# Mutating a nanobody against a bacterial universal stress protein

The starting design is a 126-residue nanobody that sits against a bacterial universal stress protein, using all three CDR loops and one face of its framework. Every structure and outcome described here is computed, and none has been measured.

Target sequence: MKIDIQLVLAPIDFSDQANVVIEWATHMAEEHSSKILLLHVYHLPVEFQQLEGAYLPPDFWSNVKKEAEQQLATHSQQIRKHEVEVETLVREGYPATVIVEEAERQRADLIVIGTHGHTGLKHLLLGSIAERVVRTAPCPVLTVKGS

Starting nanobody: QVQLVESGGGLVQAGGSLRLSCAVSGRTSNVFLLGWFRQAPGKEREFVAGIFVRSGRTYVADSAKGRFTISRDNAKNSVYLQMDSLKPEDTALYYCAALDGEFDESRGVYGYKFYWGQGTQVTVSS

This is the structural model for those sequences.
Amino acid sequence: MKIDIQLVLAPIDFSDQANVVIEWATHMAEEHSSKILLLHVYHLPVEFQQLEGAYLPPDFWSNVKKEAEQQLATHSQQIRKHEVEVETLVREGYPATVIVEEAERQRADLIVIGTHGHTGLKHLLLGSIAERVVRTAPCPVLTVKGS
Amino acid sequence: QVQLVESGGGLVQAGGSLRLSCAVSGRTSNVFLLGWFRQAPGKEREFVAGIFVRSGRTYVADSAKGRFTISRDNAKNSVYLQMDSLKPEDTALYYCAALDGEFDESRGVYGYKFYWGQGTQVTVSS
């Protein structure tokens, strides 16, 4: 059997499920001496928006992005404790689309993804993002269930 | 959903100080930013200051920098706005706000939604 996993792509949100995704991705990377790419995908408006009559300053959404980057950096520190090489990536767009595009661009050998995201729709077997990734990914997908 | 109740407004002379409080209750699991907006008569509601729930990092609008400080007490589920060196142009109705980052499954993106308190009046006399 010649399955070679050099790069694990681990898309995460900042829900409780992120820890389970990180645990499984780290385990797979330890077993195969792989590098991990932690990915967070979000959608920010390109321009300033008034929400319900509220004015937002020009740098409001860039500050939201900075918070996401800081949270992702915190998670990468957990991975480095296991002596696994990790890089972080924050992208804007539709999560399922960006995950598949990044897996192709980076030539990921495995995607590790949670079955449910931030909403925690517990009555569904598989959340809409994970379902779309499984259908369209260029590589194997390991879906993990949180508790 | 998240519930927000402001208090601490009132009448103060220019140069004085006030501390606004916001009691935060209800469903908060998706809230990633808590903060304050204000609306002066005849003007649009504008951002004043915010605090990111997970990191504690603060973000203060230019008009309030150096004068206003936002803080949070997790044990009391409260957010505070300390307002120093108050000016008559700070007169406004001050709203506590929560920015909810709920993921919109139908669009595949985070759907940002603000929740608002009822407001507390701050009046600064010259």

Residues are numbered sequentially along each chain, not by an antibody scheme.

The binder's framework residues Phe37, Arg45, Phe47 and Trp116 hold the target loop around Ala54 to Pro57. CDR2 lies along the following target helix, from Phe60 to Gln71. CDR3 reaches target Trp61 and a patch that includes Asp13, His40, His43 and Tyr94.

## Trial 1: V31T/Y112F

V31T/Y112F is a probable improvement in predicted binding. Binder position 31, in CDR1, has no lasting target contact as either valine or threonine. In CDR3, Tyr112 meets only target Trp61, whereas Phe112 nestles among target Tyr42, Leu44, Trp61 and Val64.

Removing the hydroxyl plausibly lets the ring settle into this hydrophobic pocket, although the two mutations are not tested separately. Both are carried forward.

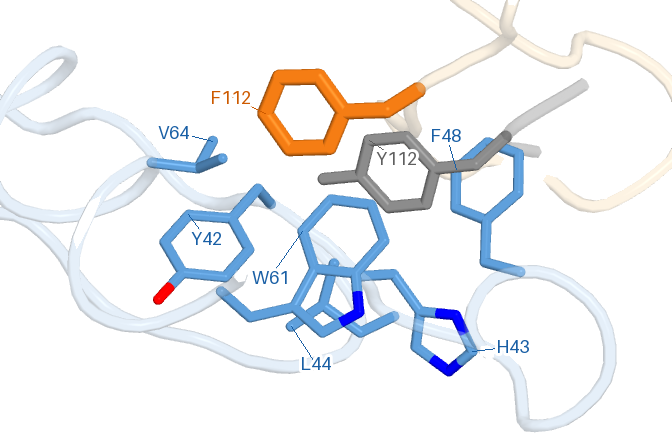
Y112F near target Tyr42, Leu44, Trp61 and Val64, with the old side chain gray, the new one orange and target residues blue. Each close-up shows one of several predicted models, with close polar atoms joined by dashes; the description keeps to bonds found in a majority of the models.

## Trial 2: V53I/R54D

The V53I/R54D pair is predicted to be neutral for affinity. In CDR2, Val53 grazes target Glu67, and isoleucine finds no regular partner. Binder Asp54 still rests against target Gln71 but loses the backbone hydrogen bond that arginine makes with Glu67. These differences seem to matter little in combination, and neither mutation is kept.

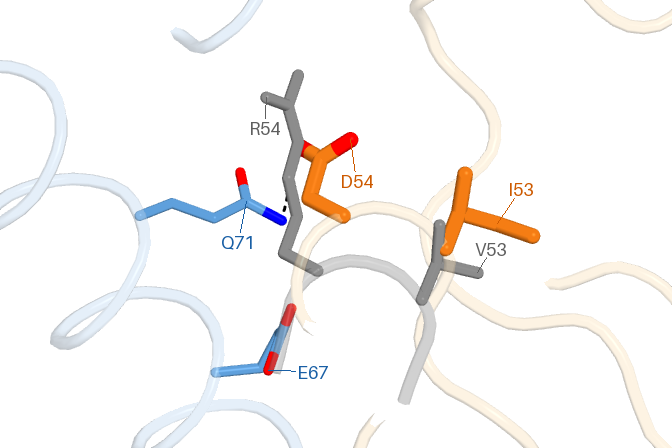
V53I and R54D beside target Glu67 and Gln71.

## Trial 3: S29G

Predicted affinity after S29G stays level with the best design so far. Ser29, in CDR1, only brushes target Asp16, so glycine presumably has little to lose by giving up that contact. Serine stays.

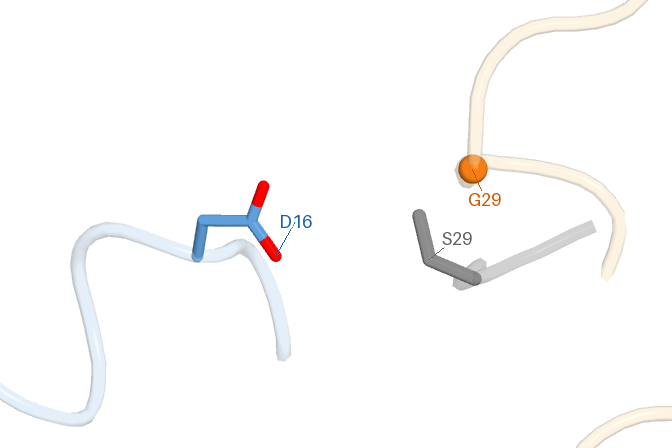
S29G beside target Asp16.

## Trial 4: F52I

F52I brings a large predicted impairment. The CDR2 phenylalanine lies across Asn63, Val64 and Glu67 on the target helix. The isoleucine variant cannot be placed reliably on the target, so its contacts are unknown. A broad, flat ring may cover this surface in a way that a smaller, branched side chain cannot. Phe52 is retained.

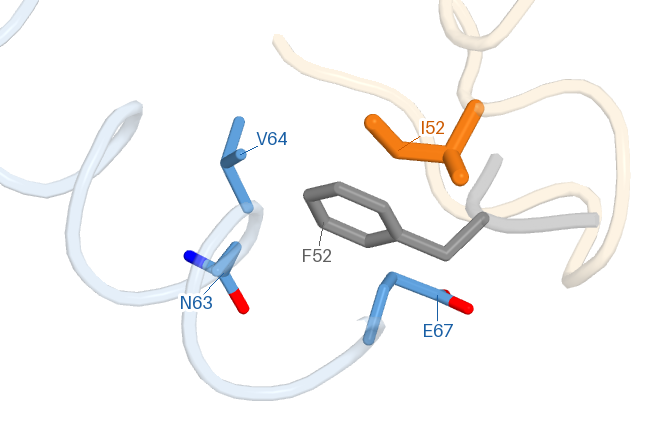
F52I against target Asn63, Val64 and Glu67.

## Trial 5: Y110R

The Y110R substitution reduces computed affinity. Tyr110, in CDR3, lies against target Asp13, His40 and Tyr42, and its backbone hydrogen-bonds to that of His43. Arginine forms a salt bridge with target Asp13 but gives up the other partners. The charge pair apparently fails to repay the loss of ring packing and backbone bonding, and tyrosine stays.

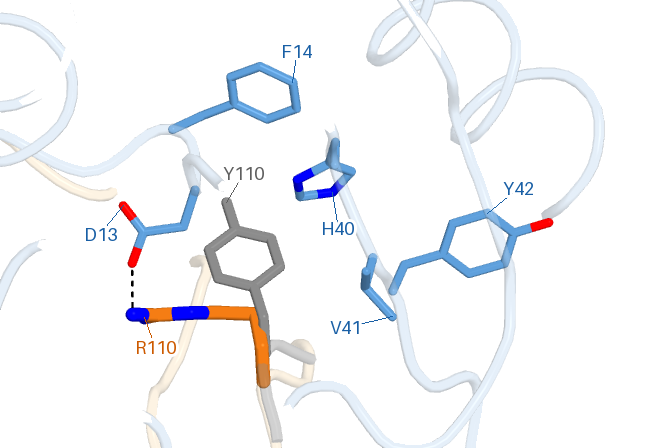
Y110R among target Asp13, His40 and Tyr42.

## Trial 6: F112L

Relative to the best design so far, modelled affinity decreases after F112L. Binder Leu112 reaches only target Trp61, letting go of Tyr42, Leu44 and Val64. Leucine is hydrophobic too, so the pocket seems also to need the size and shape of a phenyl ring. Phe112 remains.

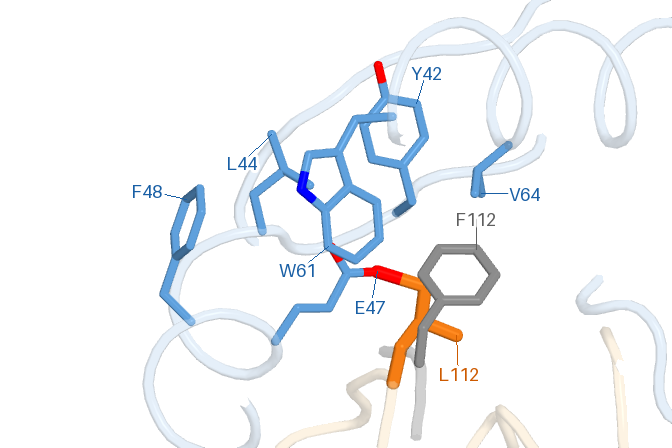
F112L near target Tyr42, Leu44, Trp61 and Val64.

## Trial 7: R54S

For R54S, the prediction is an improvement. Serine at this CDR2 position keeps both of arginine's interactions, the backbone hydrogen bond to target Glu67 and the contact with target Gln71, so the contacts do not explain the gain. A short, neutral side chain may simply be easier to accommodate. R54S joins the best design so far.

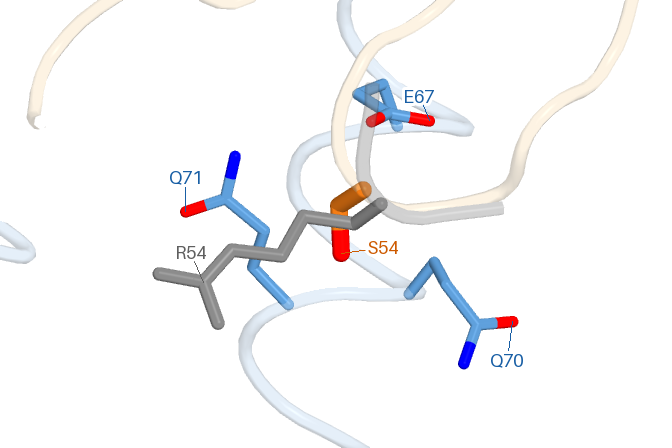
R54S beside target Glu67, Gln70 and Gln71.

## Trial 8: Y110W

The Y110W substitution is expected to leave affinity about the same. Binder Trp110 reproduces tyrosine's contacts with target Asp13, His40 and Tyr42, along with the backbone bond to His43. The site appears to accept either aromatic side chain without rewarding the larger one. Tyrosine is kept.

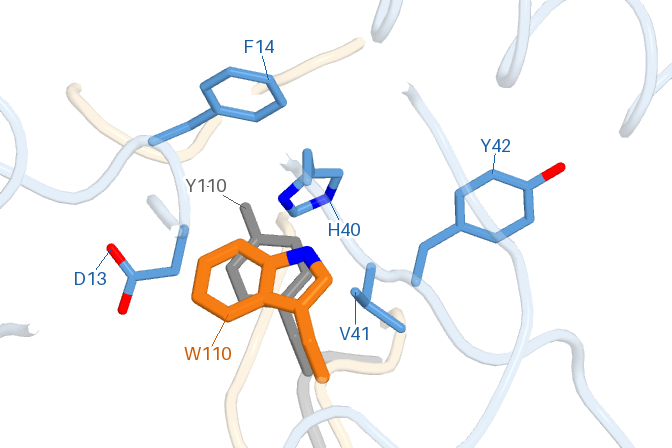
Y110W among target Asp13, His40 and Tyr42.

## Trial 9: R107G/F114Y

Predicted affinity falls sharply after R107G/F114Y, both in CDR3. Binder Phe114 contacts target Leu51, Leu56 and Phe60 and makes a backbone hydrogen bond to Glu52, while Tyr114 retains only Leu51. Binder position 107 trades glancing contacts with target His43 and Tyr94 for equally faint ones around His118, and the whole nanobody shifts.

A hydroxyl may be unwelcome among these hydrophobic residues, or glycine may loosen the loop. The trial cannot separate the two possibilities, and both mutations are dropped.

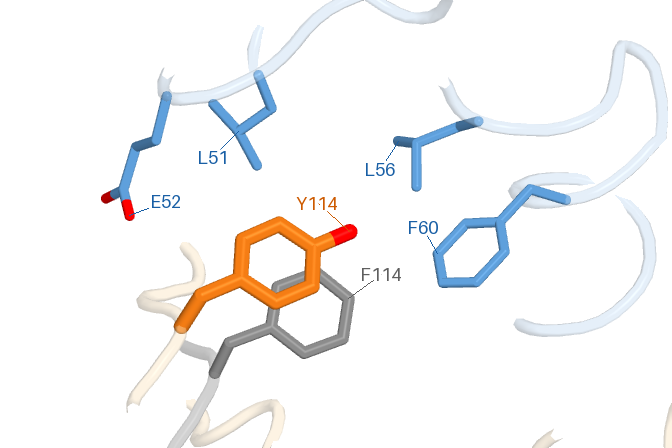
F114Y near target Leu51, Glu52, Leu56 and Phe60.

## Trial 10: E105P

E105P is a probable wash for predicted binding. Glu105, in CDR3, hydrogen-bonds to the backbone and side chain of target Ser128, and proline makes no persistent contact. Such bonds can be worth little when water offers a substitute, which may be the case here. Glutamate stays.

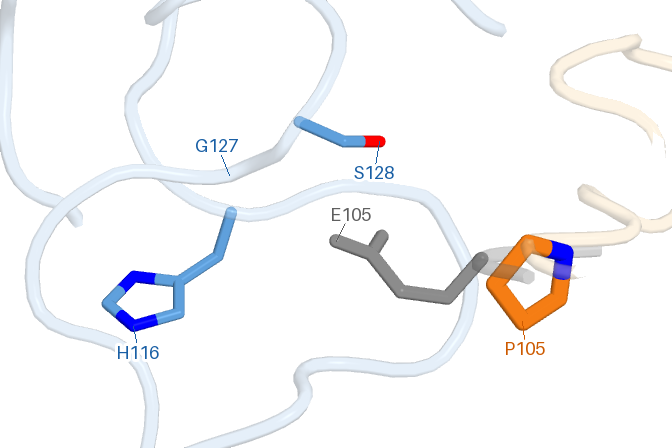
E105P near target His116, Gly127 and Ser128.

## Trial 11: E105S/K113F

The E105S/K113F pair lowers modelled affinity. In CDR3, Ser105 loses the bonds to target Ser128, and Phe113 loses lysine's faint contact with target Glu52. Neighboring binder Phe114 also loses its backbone bond to Glu52.

Because proline at 105 sheds the same Ser128 bonds without penalty, suspicion falls on K113F, though it is never tested alone. Neither mutation is adopted.

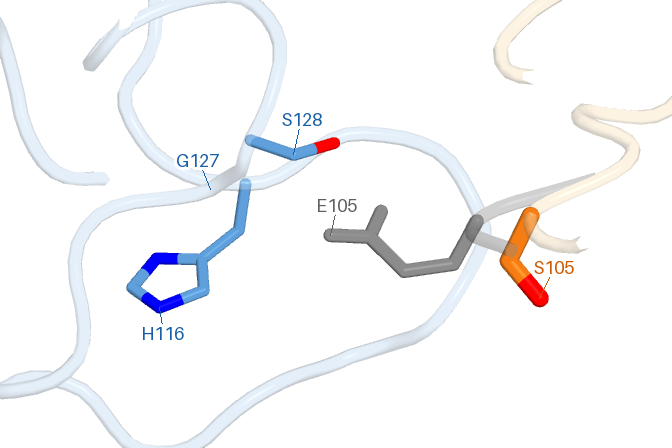
E105S near target His116, Gly127 and Ser128.

## Trial 12: V109N

Compared with the best design so far, expected affinity decreases after V109N. The CDR3 valine fits against the rings of target His43, Tyr94 and Pro95, whereas asparagine keeps only Tyr94. A polar amide is probably a poorer match for these surfaces than a compact hydrophobic group. Val109 remains.

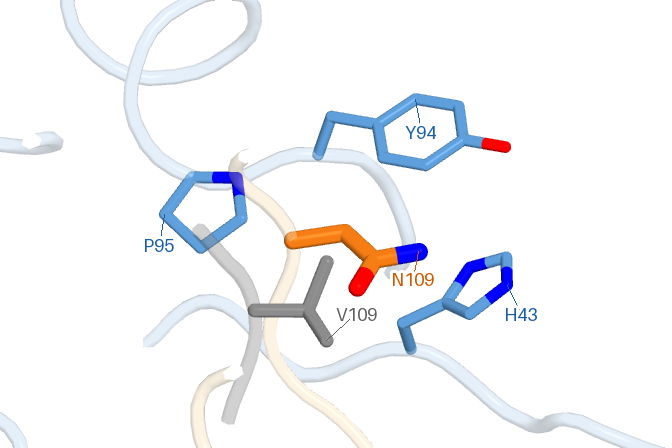
V109N against target His43, Tyr94 and Pro95.

## Trial 13: Y59R

Y59R comes out as a predicted improvement. Tyr59, in CDR2, touches target Pro57, Asp59, Phe60 and Asn63, with hydrogen bonds to Asp59 and the Phe60 backbone. Arginine engages only target Asp59, through a salt bridge. Elsewhere, binder Thr31 gains a backbone bond to target Gln71 and binder Ser54 reaches target Gln70, while some contacts lapse, including that of binder Phe112 with target Leu44.

The charge pair, perhaps helped by this resettling, seems to outweigh the lost ring contacts. Y59R is carried forward.

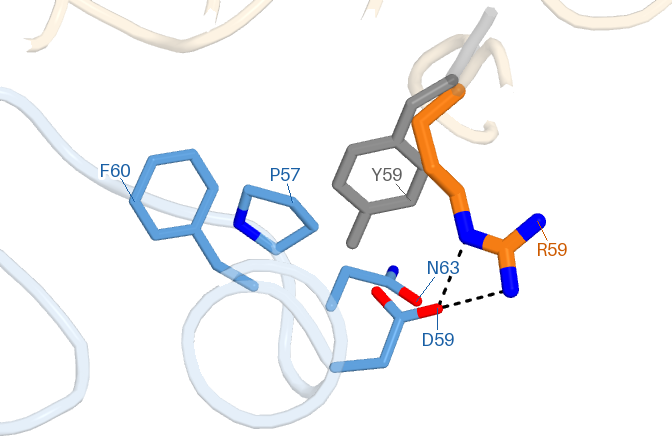
Y59R near target Pro57, Asp59, Phe60 and Asn63.

## Trial 14: Y110D

The Y110D substitution greatly reduces predicted affinity. Binder Asp110 preserves the backbone bond to target His43 but loses the ring's contacts with Asp13, His40 and Tyr42. It also puts a negative charge beside target Asp13. Repulsion on top of lost packing would explain why aspartate costs more than arginine here. Tyrosine stays.

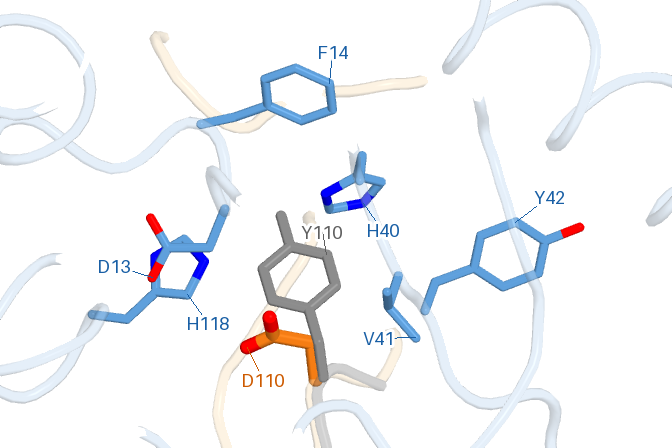
Y110D among target Asp13, His40 and Tyr42.

## Trial 15: R27K

Computed affinity is maintained after R27K. Arg27, in CDR1, only skims target Asp16, and lysine keeps the positive charge without a stable contact. The position appears peripheral, and the mutation is not kept.

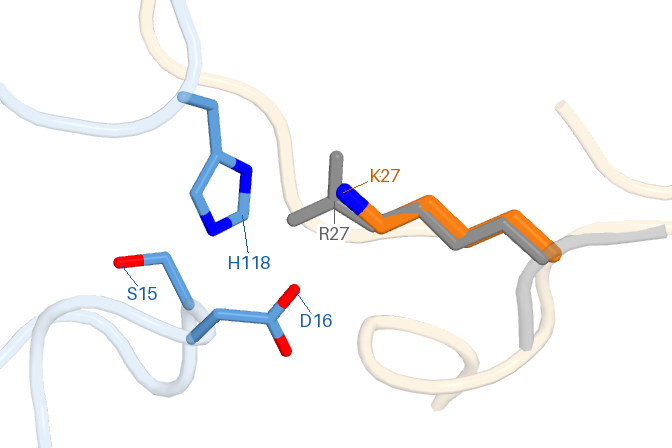
R27K near target Ser15, Asp16 and His118.

## Trial 16: G101S

For G101S, the prediction is a wash. Gly101, in CDR3, has no consistent target partner, and serine lightly touches target His40 and His118. Binder Tyr110 meanwhile gains target Pro95 and loses Tyr42. There seems to be room for a small side chain but no benefit, so glycine remains.

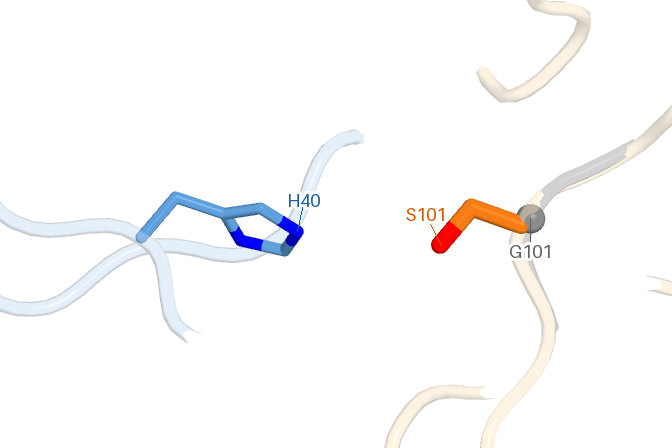
G101S beside target His40.

## The final design: V31T/R54S/Y59R/Y112F

The best design overall combines the mutations from trials 1, 7 and 13. It is predicted to bind far better than the starting nanobody, and its interface is modelled with confidence.

Final nanobody: QVQLVESGGGLVQAGGSLRLSCAVSGRTSNTFLLGWFRQAPGKEREFVAGIFVSSGRTRVADSAKGRFTISRDNAKNSVYLQMDSLKPEDTALYYCAALDGEFDESRGVYGFKFYWGQGTQVTVSS

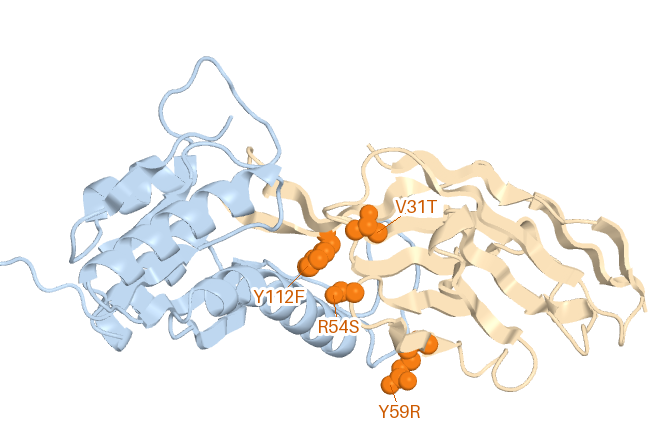
The final complex, with the target pale blue, the binder pale orange and the side chains that differ from the start as orange spheres.

## What this target wants from a binder

The predictions favor aromatic and hydrophobic side chains at the heart of the interface. These are binder Phe52 on the target helix, tyrosine or tryptophan at binder 110 beside target His40, binder Phe112 in the pocket by target Trp61, and binder Val109 against target Tyr94 and Pro95. They also support keeping binder Phe114, although that evidence comes from a paired mutation. The framework's hold on the target loop around Ala54 persists, but no trial tests it.

In CDR2, the predictions favor serine at 54 and an arginine at 59 that pairs with target Asp59. Binder positions 27, 29, 101 and 105 tolerate the single mutations tried, without gain.

They disfavor aliphatic replacements for the binder's rings at 52 and 112, a polar amide at 109, and the pairs R107G/F114Y and E105S/K113F. Charge at binder 110 is also best avoided, especially a negative one facing target Asp13.